The target is the flagellar biosynthesis protein FlhA, from Gammaproteobacteria.

Target sequence: MRVALGRAIVQQWFAGQETLNVMGLDAQLEQVLVQAMNGNGAMEPGLAETLMTQAQQALERHESSGEPPVLVVQHSLRAVLSRFLRRRLRHMSVLSQAEIPDDRTLRVTTVVGGR

Starting nanobody, numbered sequentially along the chain: QVQLVESGGGSVQAGGSLRLSCAASGNTSSDYLMGWFRQAPGKEREGVAALNTRRGDTYYADSVKGRFTVSLDNAKNTVYLQMNSLKPEDTALYYCAAEKTVGRILSLHPSNYDYWGQGTQVTVSA

Backbone model:
């Protein structure tokens, strides 16, 4: 059950913190990824390489600030991005908002694909 | 689609105050992540304050915390930025921005916002 797994991941990295500092996706990148999922569910090789590079760079920035390796994405992207990113970024947790307790505030402090 | 119009910019001396307004029109029935951004000449656009209209949560850049306050008037679909104790380094073109949200997200990153106003100038003289 993804809700129970999400609560466990939140407890692991954030415990009872009211405000969670997370990574998010650039809005345009997220749009492109959603459109790719509406097709055959596969990313074009160029998009896949760009996504992995941008995620690695964002993760390095995020963790250098002392923040946990948690990326929050749209529900439709969660599973696909989790599998894809774990190929090189094994410790990254990918969640959707639905998997995070409603009483928490999410601050996007690092953006994958953004400036 | 939402349209955003900023107002309230102007010139003040250091230590003064201004209140910026961001009037929203169009599809205003949804919850929004609202943000204030600024861009000084030769610098990148930076986030100043954010407000999530669902819960009223706010998030401030460290450089303005304690001096600036963001608030919402639901009846007028207007977000305000009250700027107190202004400094010359606050001089910039100030933008209002919005993004539809179903959650409780706050962000000071411009890349998380799809809708933008045209900006209002704030000039703070020493």
């Amino acid at each position: 059950m993804r809700v129970a797994l999400g609560r466990a991941i939140v407890q692991q990295w954030f415990a009872g913190q009211e405000t969670l500092n997370v990574m998010g996706l650039d809005a345009q990148l997220e749009q492109v990824l959603v459109q790719a999922m509406n097709g055959n569910g596969a990313m074009e090789p160029g998009l896949a390489e760009t996504l992995m590079t941008q995620a690695q760079q964002a993760l390095e920035r995020h963790e250098s600030s002392g923040e946990p390796p948690v990326l929050v994405v749209q529900h439709s992207l969660r599973a696909v991005l989790s599998r894809f990113l774990r190929r090189r970024l094994r410790h990254m947790s990918v969640l959707s908002q639905a998997e995070i307790p409603d009483d928490r505030t999410l601050r996007v402090t690092t953006v994958v694909g953004g400036r | 689609q939402v349209q955003l119009v900023e107002s309230g910019g102007g010139s003040v001396q250091a230590g003064g105050s201004l209140r910026l307004s961001c009037a929203a029109s169009g599809n205003t029935s949804s919850d929004y992540l609202m943000g204030w951004f600024r861009q000084a000449p030769g610098k990148e656009r930076e986030g100043v304050a954010a407000l999530n209209t669902r819960r009223g949560d706010t998030y401030y850049a460290d450089s303005v915390k304690g001096r600036f306050t963001v608030s919402l008037d639901n009846a007028k679909n207007t977000v305000y930025l009250q700027m107190n104790s202004l400094k010359p380094e606050d001089t910039a073109l100030y933008y209002c921005a919005a993004e539809k949200t179903v959650g409780r997200i706050l962000s000071l990153h411009p890349s998380n916002y799809d809708y933008w106003g045209q900006g209002t100038q704030v000039t703070v003289s020493a």

All structures and changes in binding described here are computed predictions, not measurements.

## Design 1: Position 109

The first substitution changes the binder's histidine 109 to isoleucine. This CDR3 histidine touches target Thr109 and Val111 and hydrogen-bonds to the Thr109 backbone. Predicted binding is probably indistinguishable from that of the starting nanobody, which remains the template, the best design so far. Isoleucine lies along target Val108 through Val111, and this broader packing may offset the lost hydrogen bond.

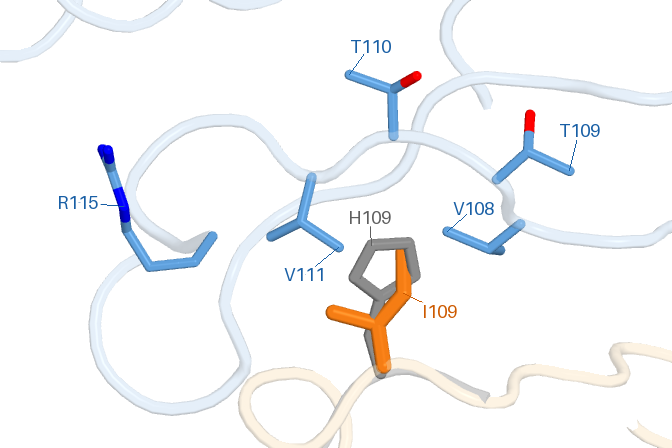
Histidine 109 to isoleucine near target Val108 through Val111, with the old side chain gray, the new one orange and target residues blue. Here and below, any dashes link polar atoms that lie close in one sampled model; the discussion ignores those that don't recur across predictions.

## Design 2: Position 112

Changing asparagine 112 to methionine replaces a CDR3 side chain that hydrogen-bonds to the backbone of target Leu25. The prediction is a large improvement, and this design becomes the template. Methionine rests against target Val108 and Val111, which also gain contacts from binder Ser107 and Ser111, respectively. Covering these nonpolar valines probably outweighs the hydrogen bonds lost here and elsewhere.

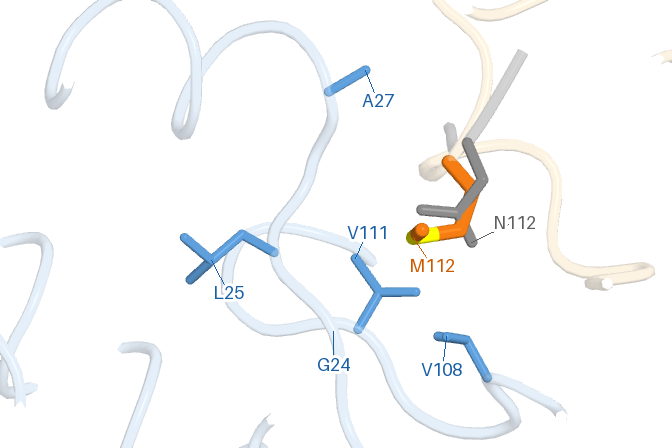
Asparagine 112 to methionine near target Leu25, Val108 and Val111.

## Design 3: Position 102

Valine 102 to threonine alters a CDR3 residue with no persistent target contact. Were the binder to adopt it, the expected result would be essentially unchanged binding, so the template stays. Threonine also finds no steady partner, which may explain the indifference.

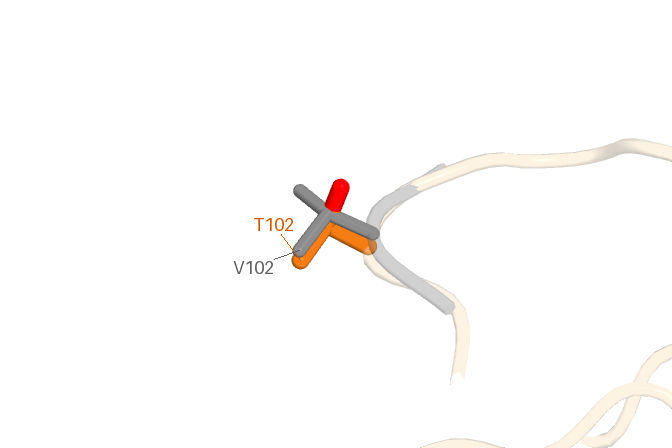
Valine 102 to threonine, with no target residue near enough to show.

## Design 4: Positions 99, 106 and 114

Three CDR3 substitutions come together: glutamate 99 to glycine, leucine 106 to tyrosine and aspartate 114 to tyrosine. In the template, Glu99 grazes target Ala27 and Gln31, Leu106 pairs backbone to backbone with target Leu106 and Val108, and Asp114 hydrogen-bonds to target Gln28. In this variant, predicted recognition of the target is poorer, and the template is kept.

Binder Tyr106 preserves the pairing and touches target Thr105 and Arg107. Tyr114 trades the hydrogen bond for packing on target Ala27 and Gln31, while Gly99 has no steady contact. Lost hydrogen bonding or a more flexible loop could be responsible, but the effects cannot be separated.

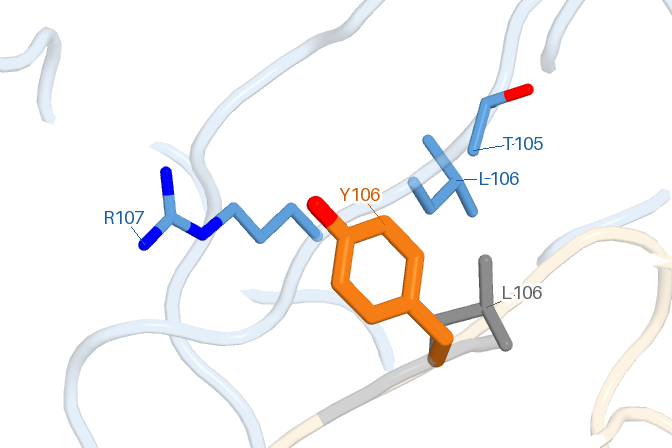
Leucine 106 to tyrosine near target Thr105, Leu106 and Arg107.

## Design 5: Position 103

Glycine 103 to histidine adds a side chain where CDR3 only brushes target Gln97. Modelled in complex with the target, the variant seems no different as a binder and is set aside. Its new hydrogen bond to Gln97 comes from the backbone, suggesting that the ring itself adds little.

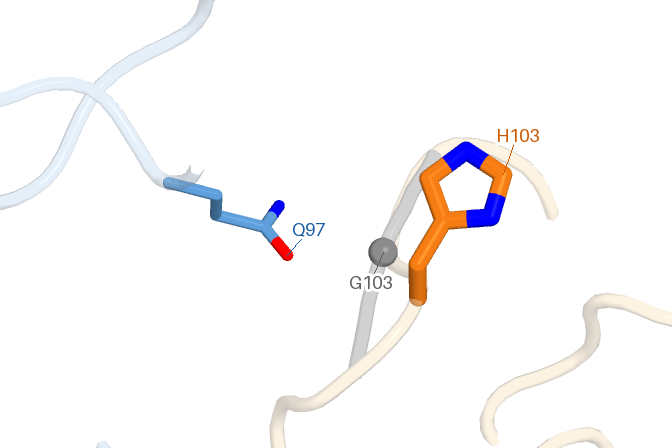
Glycine 103 to histidine near target Gln97.

## Design 6: Position 59

In CDR2, tyrosine 59 to aspartate replaces a ring that leans on target Arg107. The predicted binding outlook is likely neutral, and the template stands. Aspartate still touches Arg107 and forms a salt bridge with it. The cost of stripping water from the charges may cancel their attraction.

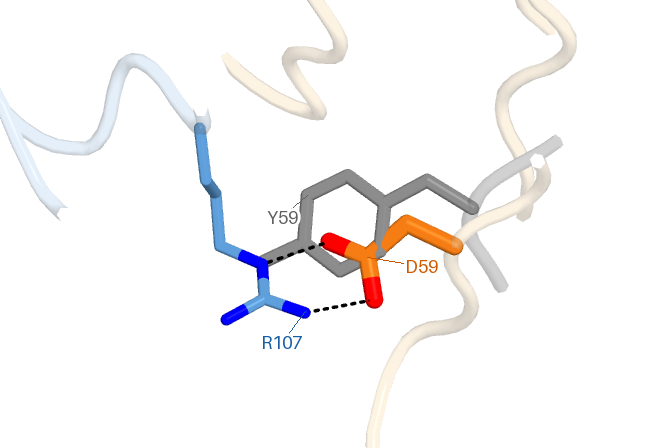
Tyrosine 59 to aspartate near target Arg107.

## Design 7: Position 112

Methionine 112 to glutamine changes the residue covering target Val108 and Val111. The prediction flags it as probably looser than the template, so methionine stays. Glutamine touches both valines and restores the hydrogen bond to the target Leu25 backbone, but binder Ser107 and Ser111 lose their valine contacts. With both asparagine and glutamine trailing methionine, this patch appears to prefer a nonpolar partner to an amide.

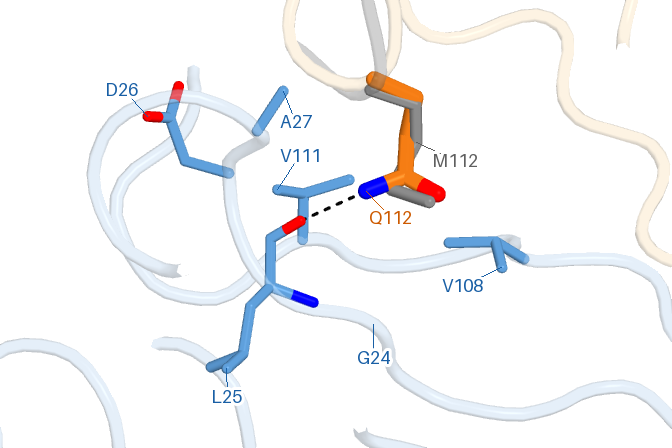
Methionine 112 to glutamine near target Leu25, Val108 and Val111.

## Design 8: Positions 59, 103 and 106

This design combines tyrosine 59 to aspartate, glycine 103 to valine and leucine 106 to phenylalanine. The old residues respectively touch target Arg107, graze Gln97 and pair with the target strand. In sum, the computed change is neutral, and none is retained.

Binder Asp59 forms a salt bridge with target Arg107, Val103 hardly reaches target Gln97, and Phe106 adds packing on target Thr105 and Arg107. Binder Arg104 loses its salt bridge to target Asp102, so gains and losses may balance.

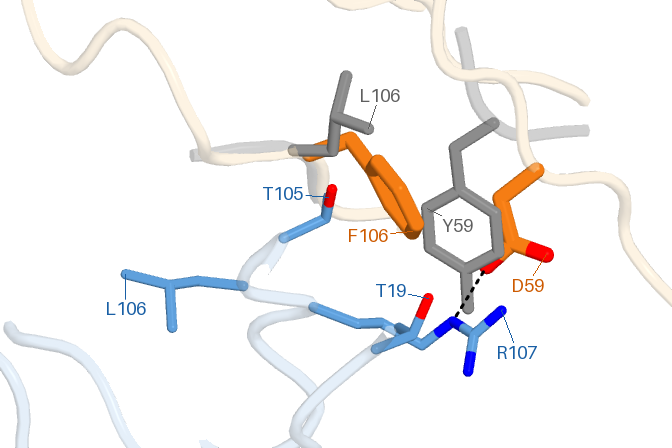
Leucine 106 to phenylalanine and tyrosine 59 to aspartate near target Thr105 and Arg107.

## Design 9: Positions 102, 106 and 114

Valine 102 to threonine now accompanies leucine 106 to valine and aspartate 114 to histidine. In the template, Val102 has no steady partner, Leu106 pairs with the target strand and Asp114 bonds to target Gln28. Taking on all three is predicted to improve binding, and this design becomes the template.

Binder Val106 keeps the pairing and touches target Arg107. Thr102 remains unengaged, and His114 only skims target Ala27, Gln28 and Gln31. Valine's preference for strand conformations may help, but no single substitution can be credited, and the threonine alone is neutral in design 3.

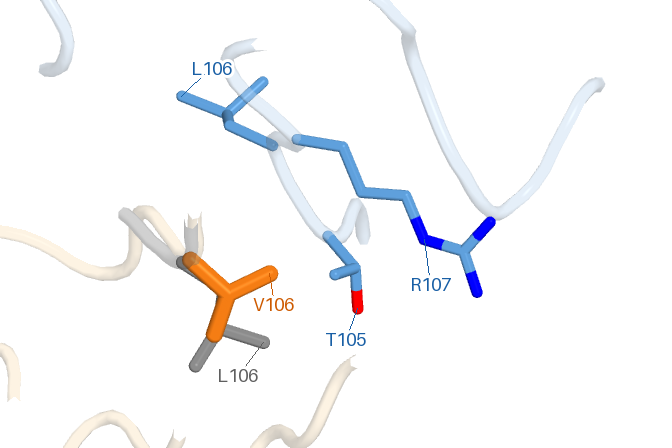
Leucine 106 to valine near target Thr105, Leu106 and Arg107.

## Design 10: Position 103

Glycine 103 to alanine adds a methyl group at the glancing contact with target Gln97. Predicted recognition improves over the template, and alanine is carried forward. It packs against Gln97, while binder Arg54 and Arg55 gain salt bridges to target Asp102 and some hydrogen bonds elsewhere disappear. A small side chain may settle the loop in a way that bulkier histidine and valine do not, although those were tried on an earlier template.

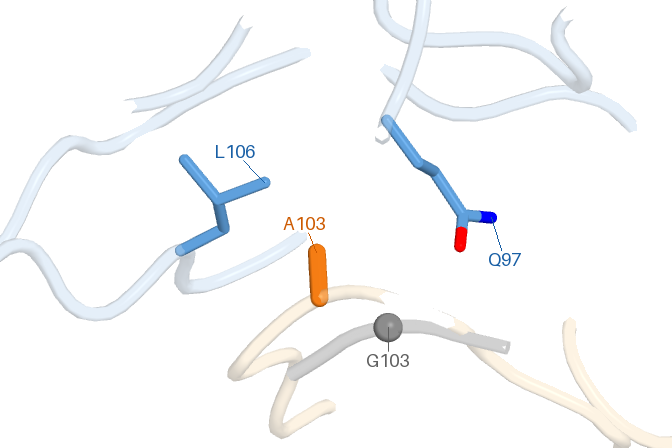
Glycine 103 to alanine near target Gln97 and Leu106.

## Design 11: Position 102

Threonine 102 to phenylalanine replaces a residue that now hydrogen-bonds to target Gln97 through both side chain and backbone. The modelled variant is seemingly a weaker binder, so threonine remains. Phenylalanine reaches target Gln74 but keeps only the backbone bond, and binder Arg54 and Arg55 lose their salt bridges. The new packing apparently fails to repay these polar losses.

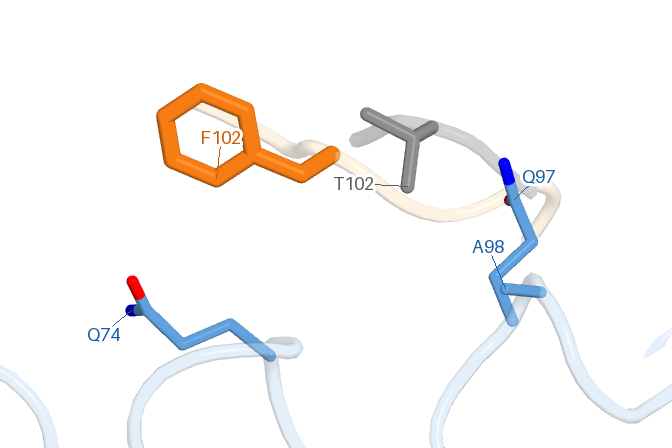
Threonine 102 to phenylalanine near target Gln74, Gln97 and Ala98.

## Design 12: Position 101

Threonine 101 to glutamine lengthens another CDR3 side chain that hydrogen-bonds to target Gln97. The computed outlook for binding is likely negative, and the template is unchanged. Glutamine makes only faint contact with Gln97, and both salt bridges to target Asp102 again disappear. Threonine's shorter reach probably places its polar group better.

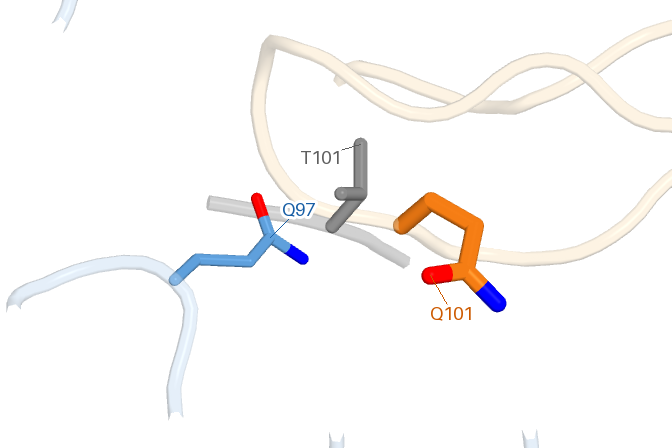
Threonine 101 to glutamine near target Gln97.

## Design 13: Position 105

Isoleucine 105 to phenylalanine enlarges a CDR3 residue nestled against target Gln97 and Leu106. Predicted binding is probably looser than the template's, so isoleucine is kept. The ring contacts target Val72, Leu106 and Val108 but leaves Gln97. Binder Thr101 also loses its bond to Gln97, and the Arg54 and Arg55 salt bridges vanish, suggesting that the bulk shifts the binder.

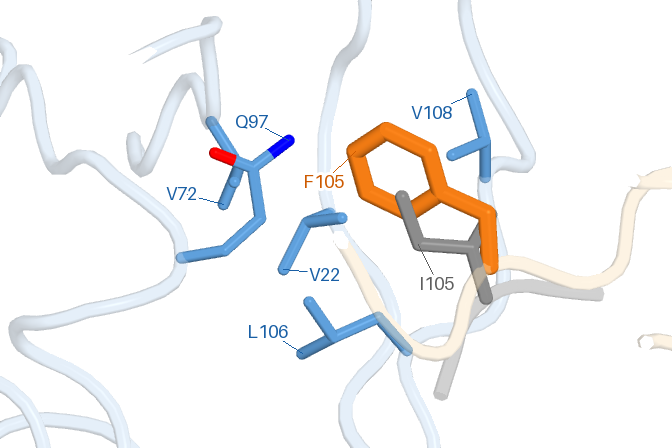
Isoleucine 105 to phenylalanine near target Val72, Gln97, Leu106 and Val108.

## Design 14: Position 111

Next comes serine 111 to histidine in CDR3. Serine hydrogen-bonds to target Asp26, touches Asp26 and Val111, and pairs with the Ala27 backbone. The prediction amounts to a neutral change, leaving the template in place. Histidine preserves all these contacts, which probably explains its tolerance, and touches target Gly114 as binder His109 loses that contact.

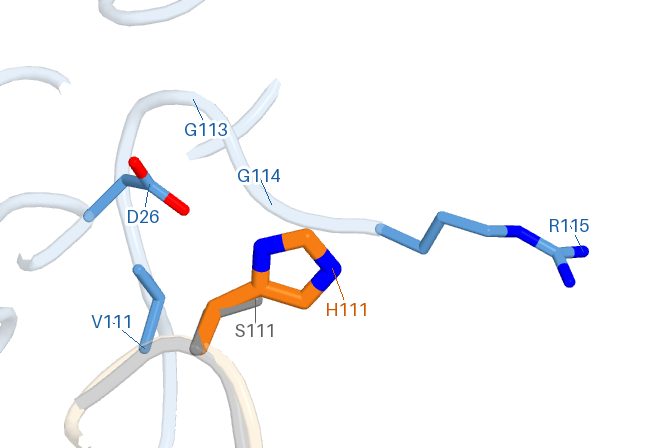
Serine 111 to histidine near target Asp26, Val111 and Gly114.

## Design 15: Positions 57, 102 and 103

Aspartate 57 to valine, in CDR2, joins threonine 102 to aspartate and alanine 103 to aspartate. Binder Asp57 hydrogen-bonds to target Thr105, while the other two engage target Gln97. Were the binder to take these on, a loss of binding would be expected, so none is kept.

Binder Val57 and Asp102 touch the same partners without hydrogen bonds, and binder Asp103 has no steady contact. Adding negative charge near the target's acidic loop may also hurt, though the individual contributions are unresolved.

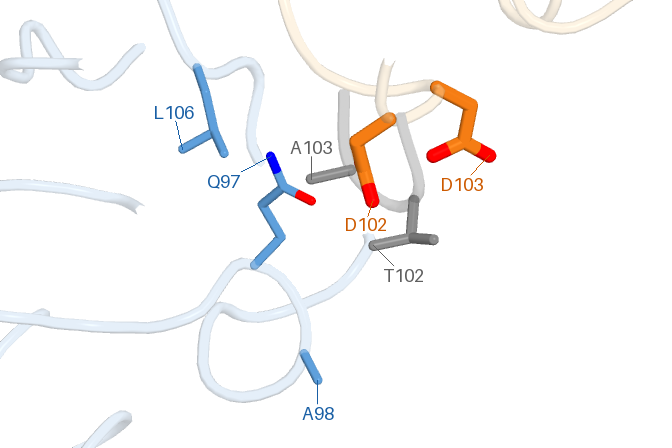
Threonine 102 to aspartate and alanine 103 to aspartate near target Gln97, Ala98 and Leu106.

## Design 16: Position 55

Arginine 55 to lysine alters a CDR2 residue that forms a salt bridge with target Asp102. Predicted recognition is about equal to that of the template, which is retained. Lysine makes the same bridge, suggesting that either positive group serves.

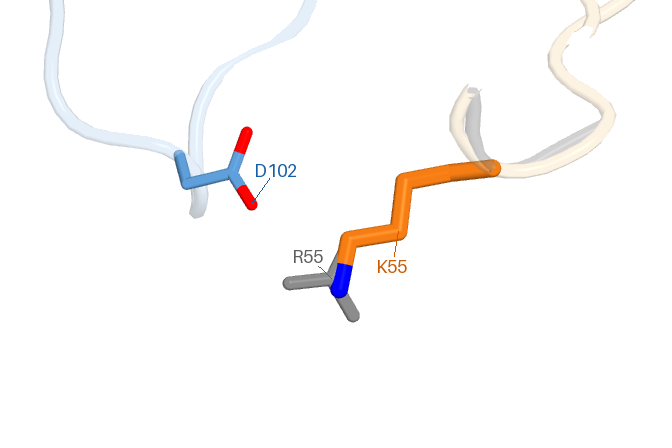
Arginine 55 to lysine near target Asp102.

## Design 17: Position 111

Serine 111 to isoleucine replaces the hydroxyl that bonds to target Asp26. In the modelled complex the variant appears to bind more weakly, and serine stays. Isoleucine preserves the packing and backbone pairing but cannot make the side-chain hydrogen bond. Since serine and histidine both make it, its absence is the likely cause.

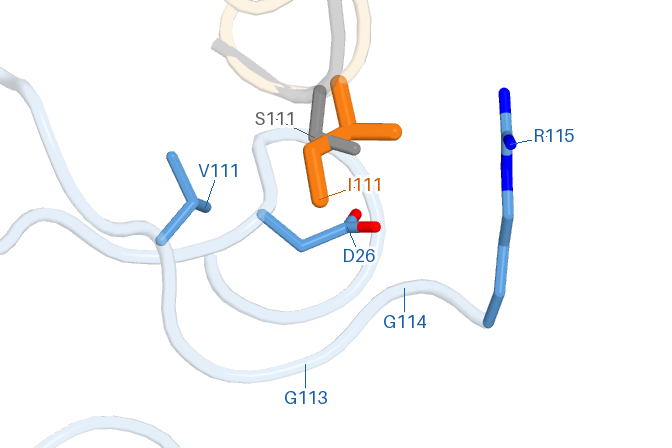
Serine 111 to isoleucine near target Asp26, Val111 and Gly114.

## What the target favors

Design 10 is the best overall, with a confidently modelled interface and predicted binding far better than at the start. It carries valine 102 to threonine, glycine 103 to alanine, leucine 106 to valine, asparagine 112 to methionine and aspartate 114 to histidine.

Final sequence: QVQLVESGGGSVQAGGSLRLSCAASGNTSSDYLMGWFRQAPGKEREGVAALNTRRGDTYYADSVKGRFTVSLDNAKNTVYLQMNSLKPEDTALYYCAAEKTTARIVSLHPSMYHYWGQGTQVTVSA

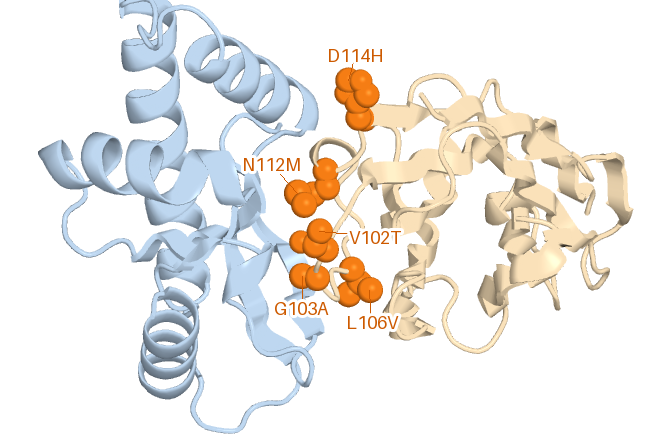
The final complex, with the target pale blue, the binder pale orange and side chains that differ from the start as orange spheres.

The predictions favor a CDR3 that pairs with the target strand at Leu106 and Val108, here through the backbones of binder Arg104 and Val106. The largest gain comes from nonpolar Met112 covering target Val108 and Val111. Around target Gln97, the favored binder residues are short, polar Thr101 and Thr102, small Ala103 and aliphatic Ile105. Binder position 111 suits a hydrogen-bond donor for target Asp26, and positive side chains at 54 and 55 complement target Asp102. Positions 59 and 109 tolerate the alternatives tried.

The predictions disfavor an amide at binder position 112, phenylalanine at 102 or 105, the longer glutamine at 101 and nonpolar isoleucine at 111. Acidic residues at 102 and 103 are also suspect, though that evidence comes only from a combined change.